# Refining a minibinder against a TrmB N-terminal domain-containing protein

The target is the transcription regulator TrmB N-terminal domain-containing protein.

Target sequence: MSDTPEMSDLLDAEDPRFQQVLSCVFGIKTHESRTYLTLLDHPGSTVAELADVLDRDRSNINRSLTTLIEKGLAERERRLLDSGGYIYQYTGTELPEAKSMLHDALDEWVERVHRSIDDYGEEAAS

Starting binder: SLREFFRGLSEKELIRAFKDVFEEFMVEYRALRARREEEEEEEEEEEVDEKIFFLFIRFKIFHDAFVEVLAEKRA

Here is the predicted structure of the unmutated complex.
């Protein structure tokens, strides 16, 4: 194993650890993780505001927010305008809760690997 | 690369190597999780979380390469 490439070398171009962890654990794209982290810094943002901050088009941001909501990392609130229309404002799941979700998901993933290893061992036993 | 290294092993050698690495990972993971639950200071919790997440990313890359190469050998 000493000849195996170090993980730190593979991940080391930047230090994107939390963003990368979010992507790996929740099965979301890198730009979706970035949208979540940006939303934590700009709670109550609209799609247009997030698109401006992230320099991406509104349709891509809207799809990212939909995915984040499905994963439990974001919520939206509809607000009535004085003009009679609606806007949606988004908030990100607070960091302590998101970290708790990460730890739970890591435990579940570790258990799945553990079960898979037992199967591999049975096949190799003969 | 990691995959090239794995491809050079027999299937039995590959499975043994992965099991050994997983056991080392589990020892460290359990120790970090226990340490995490004992910490009450926010800065120290963050430090342990970084170690857990870094360990996870390292092992995830290792596991994905293993699964890919094992599937190739059994195809």
């Amino acid at each position: 194993m000493s000849d195996t490439p170090e993980m730190s070398d593979l991940l080391d171009a930047e230090d994107p650890r939390f963003q990368q962890v979010l992507s790996c654990v929740f099965g979301i794209k890198t730009h979706e993780s970035r949208t979540y982290l940006t939303l934590l810094d700009h709670p109550g943002s609209t799609v247009a505001e997030l698109a401006d901050v992230l320099d991406r088009d509104r349709s891509n941001i809207n799809r990212s927010l939909t995915t984040l909501i499905e994963k439990g990392l974001a919520e939206r609130e509809r607000r009535l305008l004085d003009s009679g229309g609606y806007i949606y404002q988004y908030t990100g799941t607070e960091l302590p809760e998101a970290k708790s979700m990460l730890h739970d998901a890591l435990d579940e993933w570790v258990e799945r690997v553990h079960r898979s290893i037992d199967d591999y061992g049975e096949e190799a036993a003969s | 690369s990691l995959r090239e290294f794995f491809r050079g092993l027999s299937e039995k050698e590959l499975i043994r190597a992965f099991k050994d690495v997983f056991e080392e990972f589990m020892v460290e993971y359990r120790a970090l999780r226990a340490r995490r639950e004992e910490e009450e200071e926010e800065e120290e919790e963050e430090e342990v979380d970084e170690k857990i997440f870094f360990l996870f990313i390292r092992f995830k890359i290792f596991h994905d390469a293993f699964v890919e190469v094992l599937a190739e050998k059994r195809a």

All structures and binding outcomes here are computer predictions, not measurements.

## 1. E50S, F53W, I57L

With E50S, F53W and I57L in place, predicted binding rises. All three lie on the binder's third helix. F53 already sits against target F18, V21, L102, H103 and L106, and the larger W53 keeps these neighbors while reaching target R17. L57 extends the old isoleucine's contact with target V21 to R17 and Q20. S50 forms a hydrogen bond with R17, which E50 only grazes.

The gain plausibly comes from fuller coverage of this patch, although the substitutions cannot be credited separately. The variant becomes the incumbent, the design that new substitutions build on and are compared with.

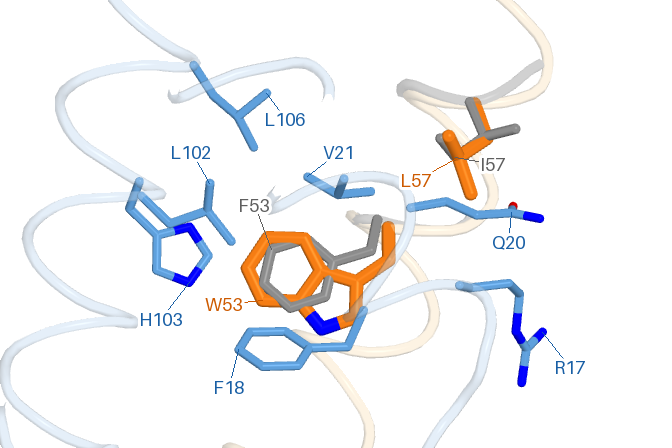
F53W and I57L near target R17, V21 and L106, with the old binder laid onto the new pose, old side chains in gray, new ones in orange and target residues in blue. Each close-up shows one of several predicted models, with close polar atoms joined by dashes; some don't hold up in repeat predictions, and the text doesn't count them.

## 2. D49K, L57I, F66Y

Owing to D49K, L57I and F66Y, the modelled complex weakens sharply, and no reliable binding pose emerges. In the incumbent, D49 hydrogen-bonds to target H103, L57 lies against target R17, Q20 and V21, and F66 rests on target Y120. Lysine reverses the charge at 49 and cannot accept a hydrogen bond, making it a suspect, but the other substitutions may contribute. The incumbent stays.

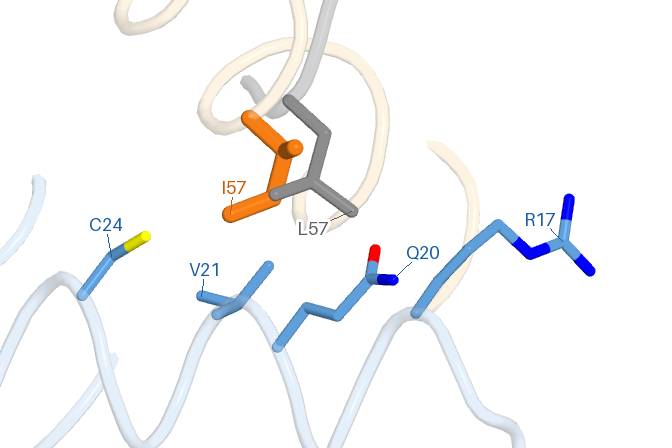
L57I laid onto the incumbent's pose, beside target R17, Q20, V21 and C24.

## 3. M26V, Y29M, W53M

As a result of M26V, Y29M and W53M, predicted affinity drops steeply. On the binder's second helix, M26 and Y29 both cover target V110, and Y29 hydrogen-bonds to target D107. Methionine has no hydroxyl to keep that bond, and at 53 it replaces a broad ring with a narrow, flexible chain. The variant cannot be placed confidently on the target, so these explanations are inferences from the incumbent, which is retained.

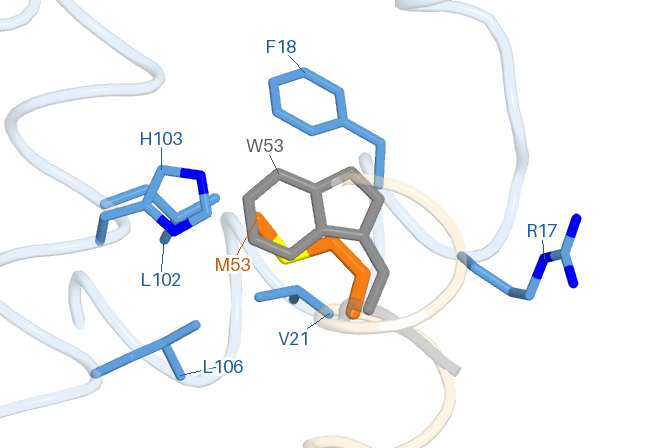
W53M laid onto the incumbent's pose, among target F18, V21, L102, H103 and L106.

## 4. S10T, A17F, K19E

The combination S10T, A17F and K19E is probably neutral for predicted binding. Binder positions 10 and 17 make no lasting target contact before or after. E19 leans on target I117 just as K19 does, which suggests that this contact uses the side chain's carbon stem rather than its charged tip. Nothing is carried forward.

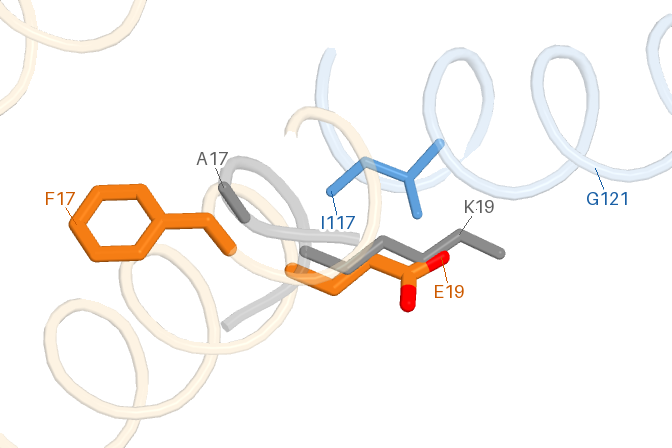
K19E and A17F, shown with target I117 and G121.

## 5. E46D, D49P, F59W

For the E46D, D49P and F59W variant, the interface is predicted to bind far worse, with no dependable pose. The incumbent's E46 sits near the like-charged target D12, and aspartate keeps that negative charge. Proline at 49 removes the side chain that bonds to target H103 and may distort the third helix. Tryptophan adds bulk where F59 meets target W109 and V113. Either of the last two could be responsible, and the variant is discarded.

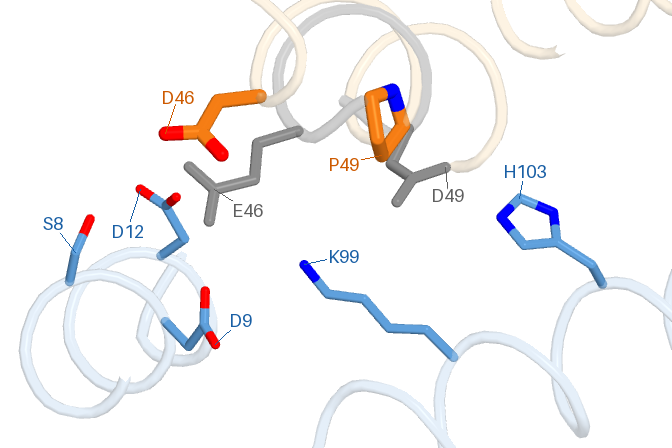
E46D and D49P laid onto the incumbent's pose, with target D12, K99 and H103.

## 6. R33Y, E42I, S50R

If we introduce R33Y, E42I and S50R, we see much looser predicted binding and no trustworthy pose. The incumbent's R33 lies against target H103 and forms a salt bridge with target D107, which uncharged tyrosine cannot reproduce. Arginine at 50 would bring a positive charge toward target R17, where serine makes a hydrogen bond. E42 has no steady target contact, so the two electrostatic changes seem likelier causes. The incumbent remains.

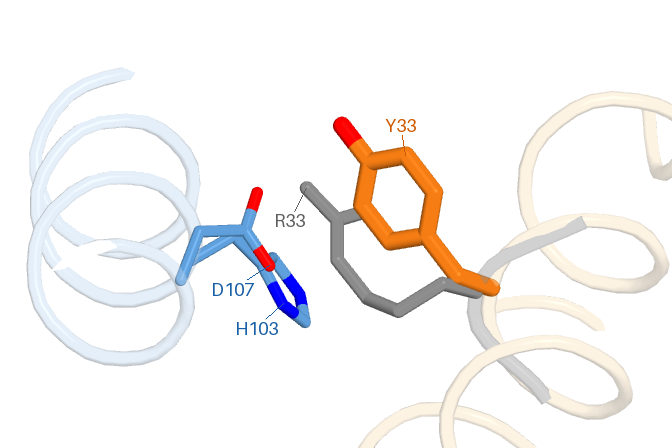
R33Y laid onto the incumbent's pose, beside target H103 and D107.

## 7. E42G, E46D, R58H

With E42G, E46D and R58H in place, predicted binding stays about level. Binder positions 42 and 58 have no stable partner on the target in either design. D46 trades the proximity of target D12 for a salt bridge with target K99, and binder R36 gains a hydrogen bond to target H103. Meanwhile, binder S50 loses its bond to target R17. These shifts may offset one another, so an attractive new salt bridge need not mean a better design. The substitutions are not kept.

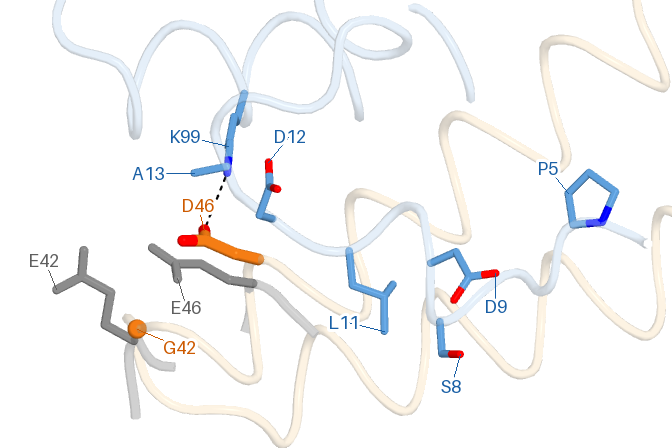
E46D and E42G, with target residues including D9, D12 and K99.

## 8. E42S, W53L, V67L

Owing to E42S, W53L and V67L, the modelled complex weakens. Position 42 remains free of steady contact, and L67 brushes target Y120 as lightly as V67 does. The clear change is at 53, where leucine retains target F18 and V21 but loses R17, L102, H103 and L106. Binder S50 also loses its bond to target R17, while binder R36 gains one to H103. Leucine is probably too small to span the site that tryptophan fills. The incumbent stands.

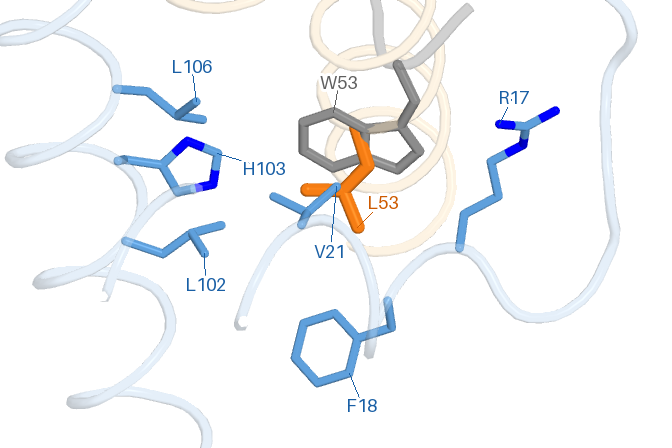
W53L among target R17, F18, V21, L102, H103 and L106.

## 9. E40D, W53L, F54L

As a result of E40D, W53L and F54L, predicted affinity decreases greatly. Position 40 lies in a binder loop and makes no steady contact either way. L53 now reaches only target V21 and L102. L54 gives up the phenylalanine's contact with target R17 and merely skims L11, and binder L57 loses R17 too. A second setback with leucine at 53 supports the need for a large ring there, although F54L may add to the loss. The variant is set aside.

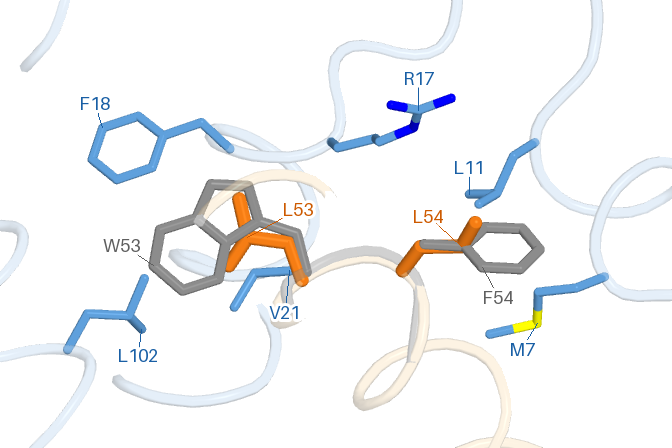
W53L and F54L near target L11, R17, V21 and L102, with the old binder laid onto the new pose.

## 10. F18Y, E42I, F59L

Together, F18Y, E42I and F59L are probably a neutral change in modelled affinity. Binder Y18 keeps target I117, and binder L59 keeps target W109, but both lose touch with target V113. I42 makes no steady contact. Binder F22 and H63 also cover V113 in the starting design, so that overlap may explain the tolerance. The incumbent is unchanged.

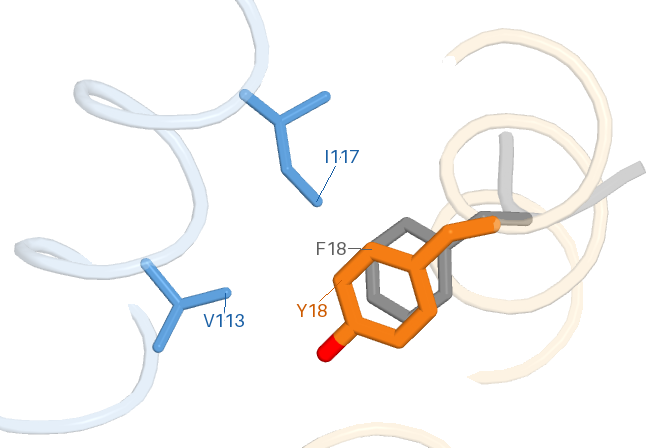
Binder F18Y beside target V113 and I117.

## 11. R30K, V67H, R74G

For the R30K, V67H and R74G variant, the interface is predicted to bind much as before. Position 30 has no lasting contact, and H67 only brushes target S116 and Y120. Glycine at 74 removes both the packing and the salt bridge with target E123. That pair lies at the end of the binder's third helix, where exposure to water may limit its value. None of these substitutions is adopted.

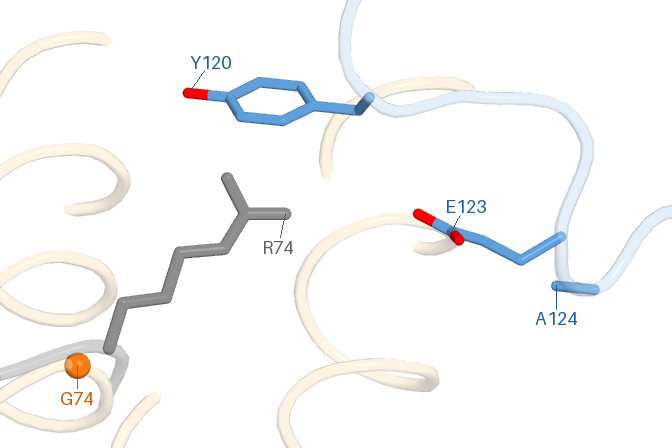
R74G near target Y120, E123 and A124.

## 12. Y29H, F59Y, R74M

If we introduce Y29H, F59Y and R74M, predicted binding becomes far looser, without a convincing pose. Variant 11 suggests that losing R74's salt bridge with target E123 is tolerable, which directs suspicion elsewhere. Histidine is shorter than Y29 and may be unable to reach target D107 while covering V110. Tyrosine at 59 adds a polar hydroxyl to a ring lying against target W109 and V113. The two effects cannot be separated, and the incumbent stays.

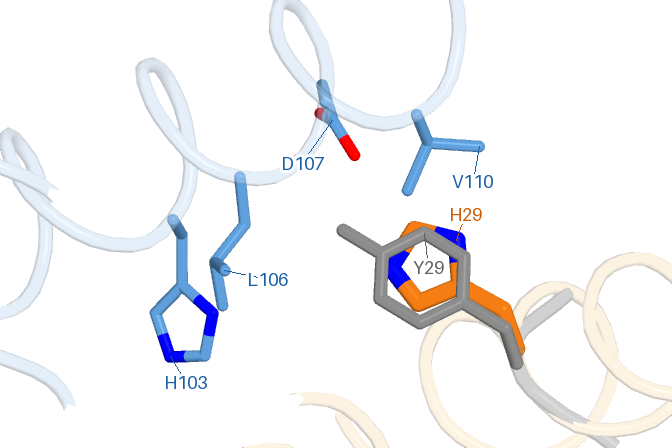
Y29H laid onto the incumbent's pose, with target H103, L106, D107 and V110.

## 13. Y29K, R30S, H63W

With Y29K, R30S and H63W in place, predicted binding falls a long way and the pose becomes uncertain. Lysine could in principle pair with target D107, but it lacks the flat ring that Y29 lays on target V110. Tryptophan may crowd the space where H63 meets target W109 and V113. R30 has no steady contact to lose. The result again hints that tyrosine suits position 29, and we keep the incumbent.

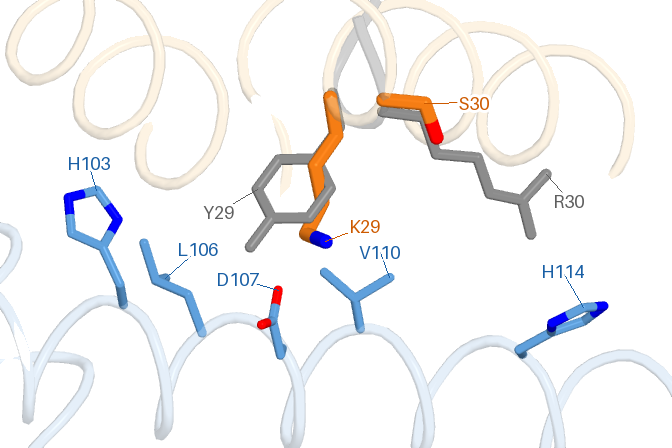
Y29K and R30S laid onto the incumbent's pose, near target D107, V110 and H114.

## 14. F18A, R33L, E42M

Owing to F18A, R33L and E42M, the computed complex weakens severely, leaving no credible pose. Alanine strips away the ring that binder F18 places against target V113 and I117, a ring that the tolerated F18Y preserves. Leucine at 33 cannot form the salt bridge with target D107. Position 42 has accepted other residues, so the lost ring, the lost charge or both probably explain the result. The variant is dropped.

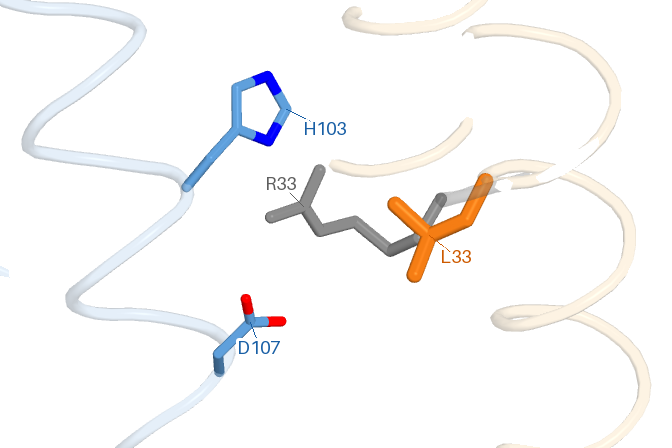
R33L laid onto the incumbent's pose, beside target H103 and D107.

## 15. Y29R, F54W, F56A

As a result of Y29R, F54W and F56A, predicted affinity declines sharply, and no pose can be trusted. The incumbent's F56 sits among target V21, C24, V25, L106 and W109, so alanine would be expected to leave a hydrophobic cavity. Arginine removes the tyrosine that serves target D107 and V110, while tryptophan enlarges the ring beside target R17. With two well-connected aromatics lost together, neither can take the blame alone. The incumbent holds.

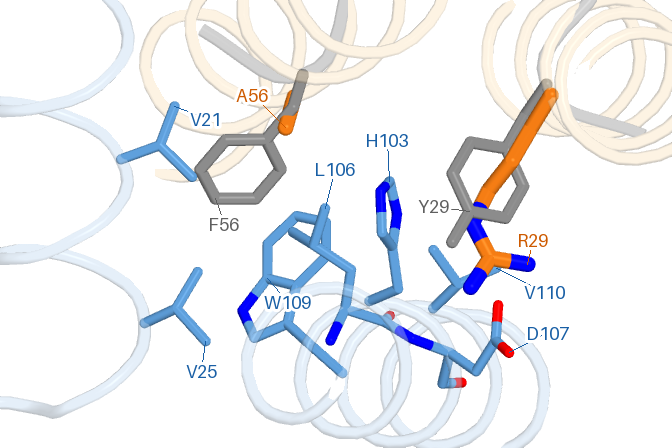
F56A and Y29R laid onto the incumbent's pose, with target V21, V25, L106, D107, W109 and V110.

## 16. M26L, E39A, V67L

The combination M26L, E39A and V67L probably makes a better binder, according to the prediction. L26 rests on target H114, whereas M26 rests on V110. Loop position 39 has no steady contact, and position 67 still only grazes target Y120.

Other contacts shift as well. Binder Y29 adds a hydrogen bond to the backbone of target D107, S50 bonds to target D15, and W53 also reaches D15. Binder E46 no longer sits near the like-charged target D12, and F59 loses target V113. Leucine favors helices and is less flexible than methionine, so it may help the binder settle, but no substitution is tested alone. All three enter the new incumbent.

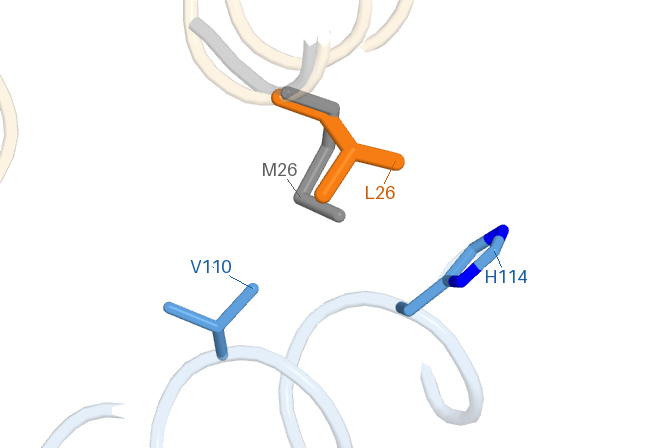
M26L beside target V110 and H114.

## 17. I52S, H63D, L67M

For the I52S, H63D and L67M variant, predicted binding is far worse, and the model finds no secure pose. Serine removes most of the nonpolar surface that I52 presents to target H103. Aspartate replaces H63's ring with a negative charge beside target W109 and V113, where shedding water would likely be costly. Position 67 has little contact with target Y120 and seems a less likely cause. The incumbent is retained.

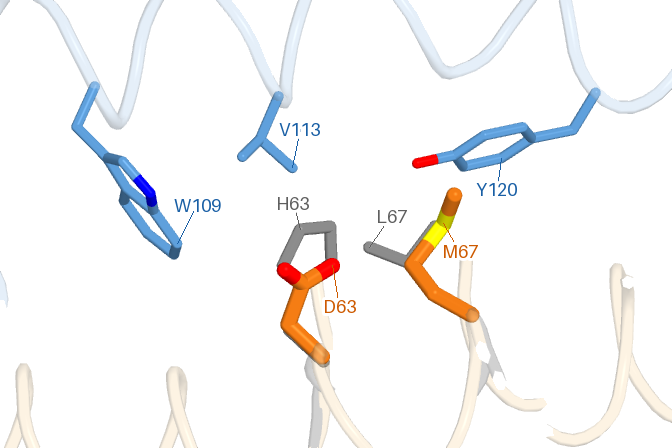
H63D and L67M laid onto the incumbent's pose, near target W109, V113 and Y120.

## 18. D49E, I52L, F54L

If we introduce D49E, I52L and F54L, the prediction is looser binding. E49 keeps the hydrogen bond to target H103 and adds a salt bridge with target K99, while binder R36 also bonds to H103. L54 still touches target R17. However, L52 scarcely reaches H103, binder W53 loses target D15 and R17, and S50 loses its bond to D15. The poorer fit around 52 and 53 appears to outweigh the new polar contacts, so even conservative substitutions can be costly. They are not carried forward.

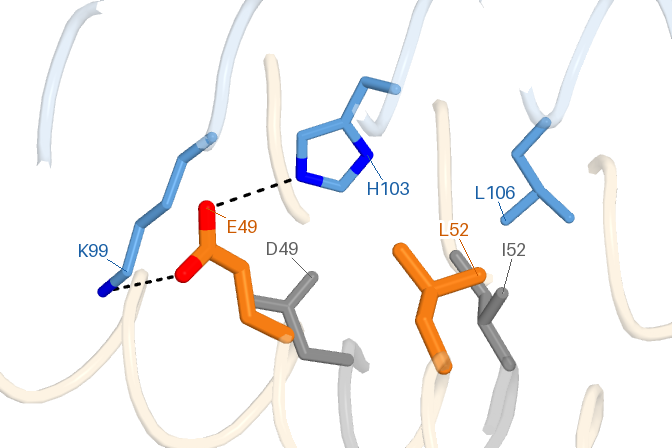
D49E and I52L beside target K99, H103 and L106.

## 19. G8S, F54S, R58D

With G8S, F54S and R58D in place, predicted binding is about level. Position 8, on the binder's first helix, and position 58 make no steady target contact before or after. S54 replaces the phenylalanine's packing against target R17 with a hydrogen bond, suggesting that a ring is optional here. Binder R30 gains a salt bridge with target E111, and W53 loses target D15. The incumbent stays.

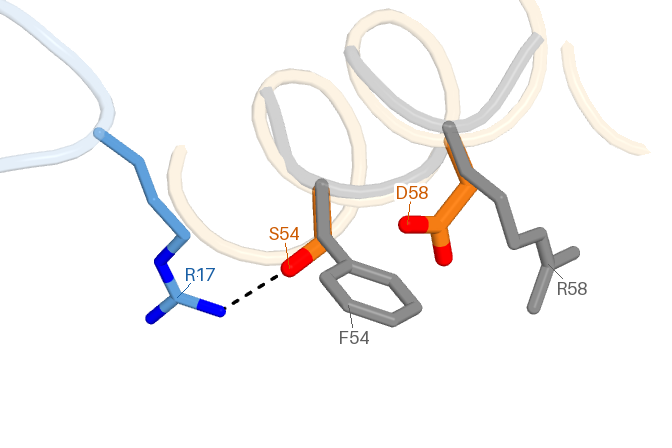
F54S and R58D, shown with target R17.

## What this target wants from a binder

The best design is variant 16, which carries M26L, E39A, E50S, F53W, I57L and V67L. It is predicted to bind far better than the starting design, with a confidently modelled interface.

Final binder: SLREFFRGLSEKELIRAFKDVFEEFLVEYRALRARREEAEEEEEEEEVDSKIWFLFLRFKIFHDAFLEVLAEKRA

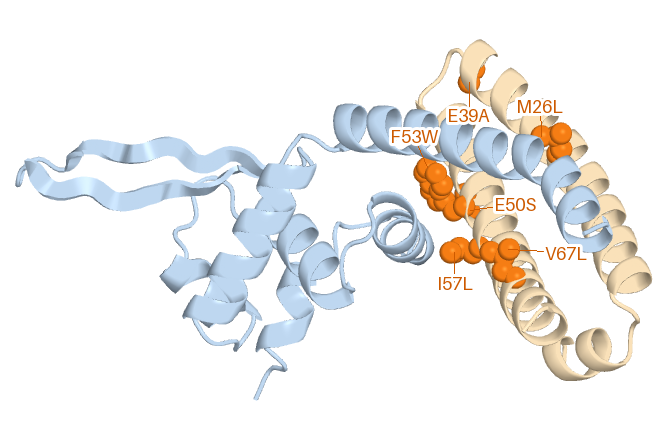
The final complex, with the target in pale blue, the binder in pale orange and side chains that differ from the start as orange spheres.

The predictions favor large aromatics at the center of the binder's third helix. W53 spans target R17, F18 and V21 on one side and L102, H103 and L106 on the other, while F56 covers the hydrophobic patch from V21 to W109. Around them, the favored design has I52 against target H103, L57 against V21, and F59 and H63 against W109.

On the second helix, the predictions favor a ring at binder position 18 and tyrosine at 29, where one side chain covers target V110 and bonds to D107. Every variant replacing Y29 fares far worse, though always alongside other substitutions. Leucine at 26 meets target H114, as does the untested F22. The favored polar partners are binder R33 for target D107, D49 for H103, and a small hydroxyl at 50 for D15 and R17.

The predictions argue against shrinking 53 or 56, removing the positive charge at 33, and placing lysine or proline at 49. Larger side chains at 59 or 63, and a negative charge at 63, also appear only in much weaker variants. Binder positions 19, 42, 58, 67 and 74 look more forgiving. Overall, the predictions favor preserving close central packing over adding salt bridges at the rim.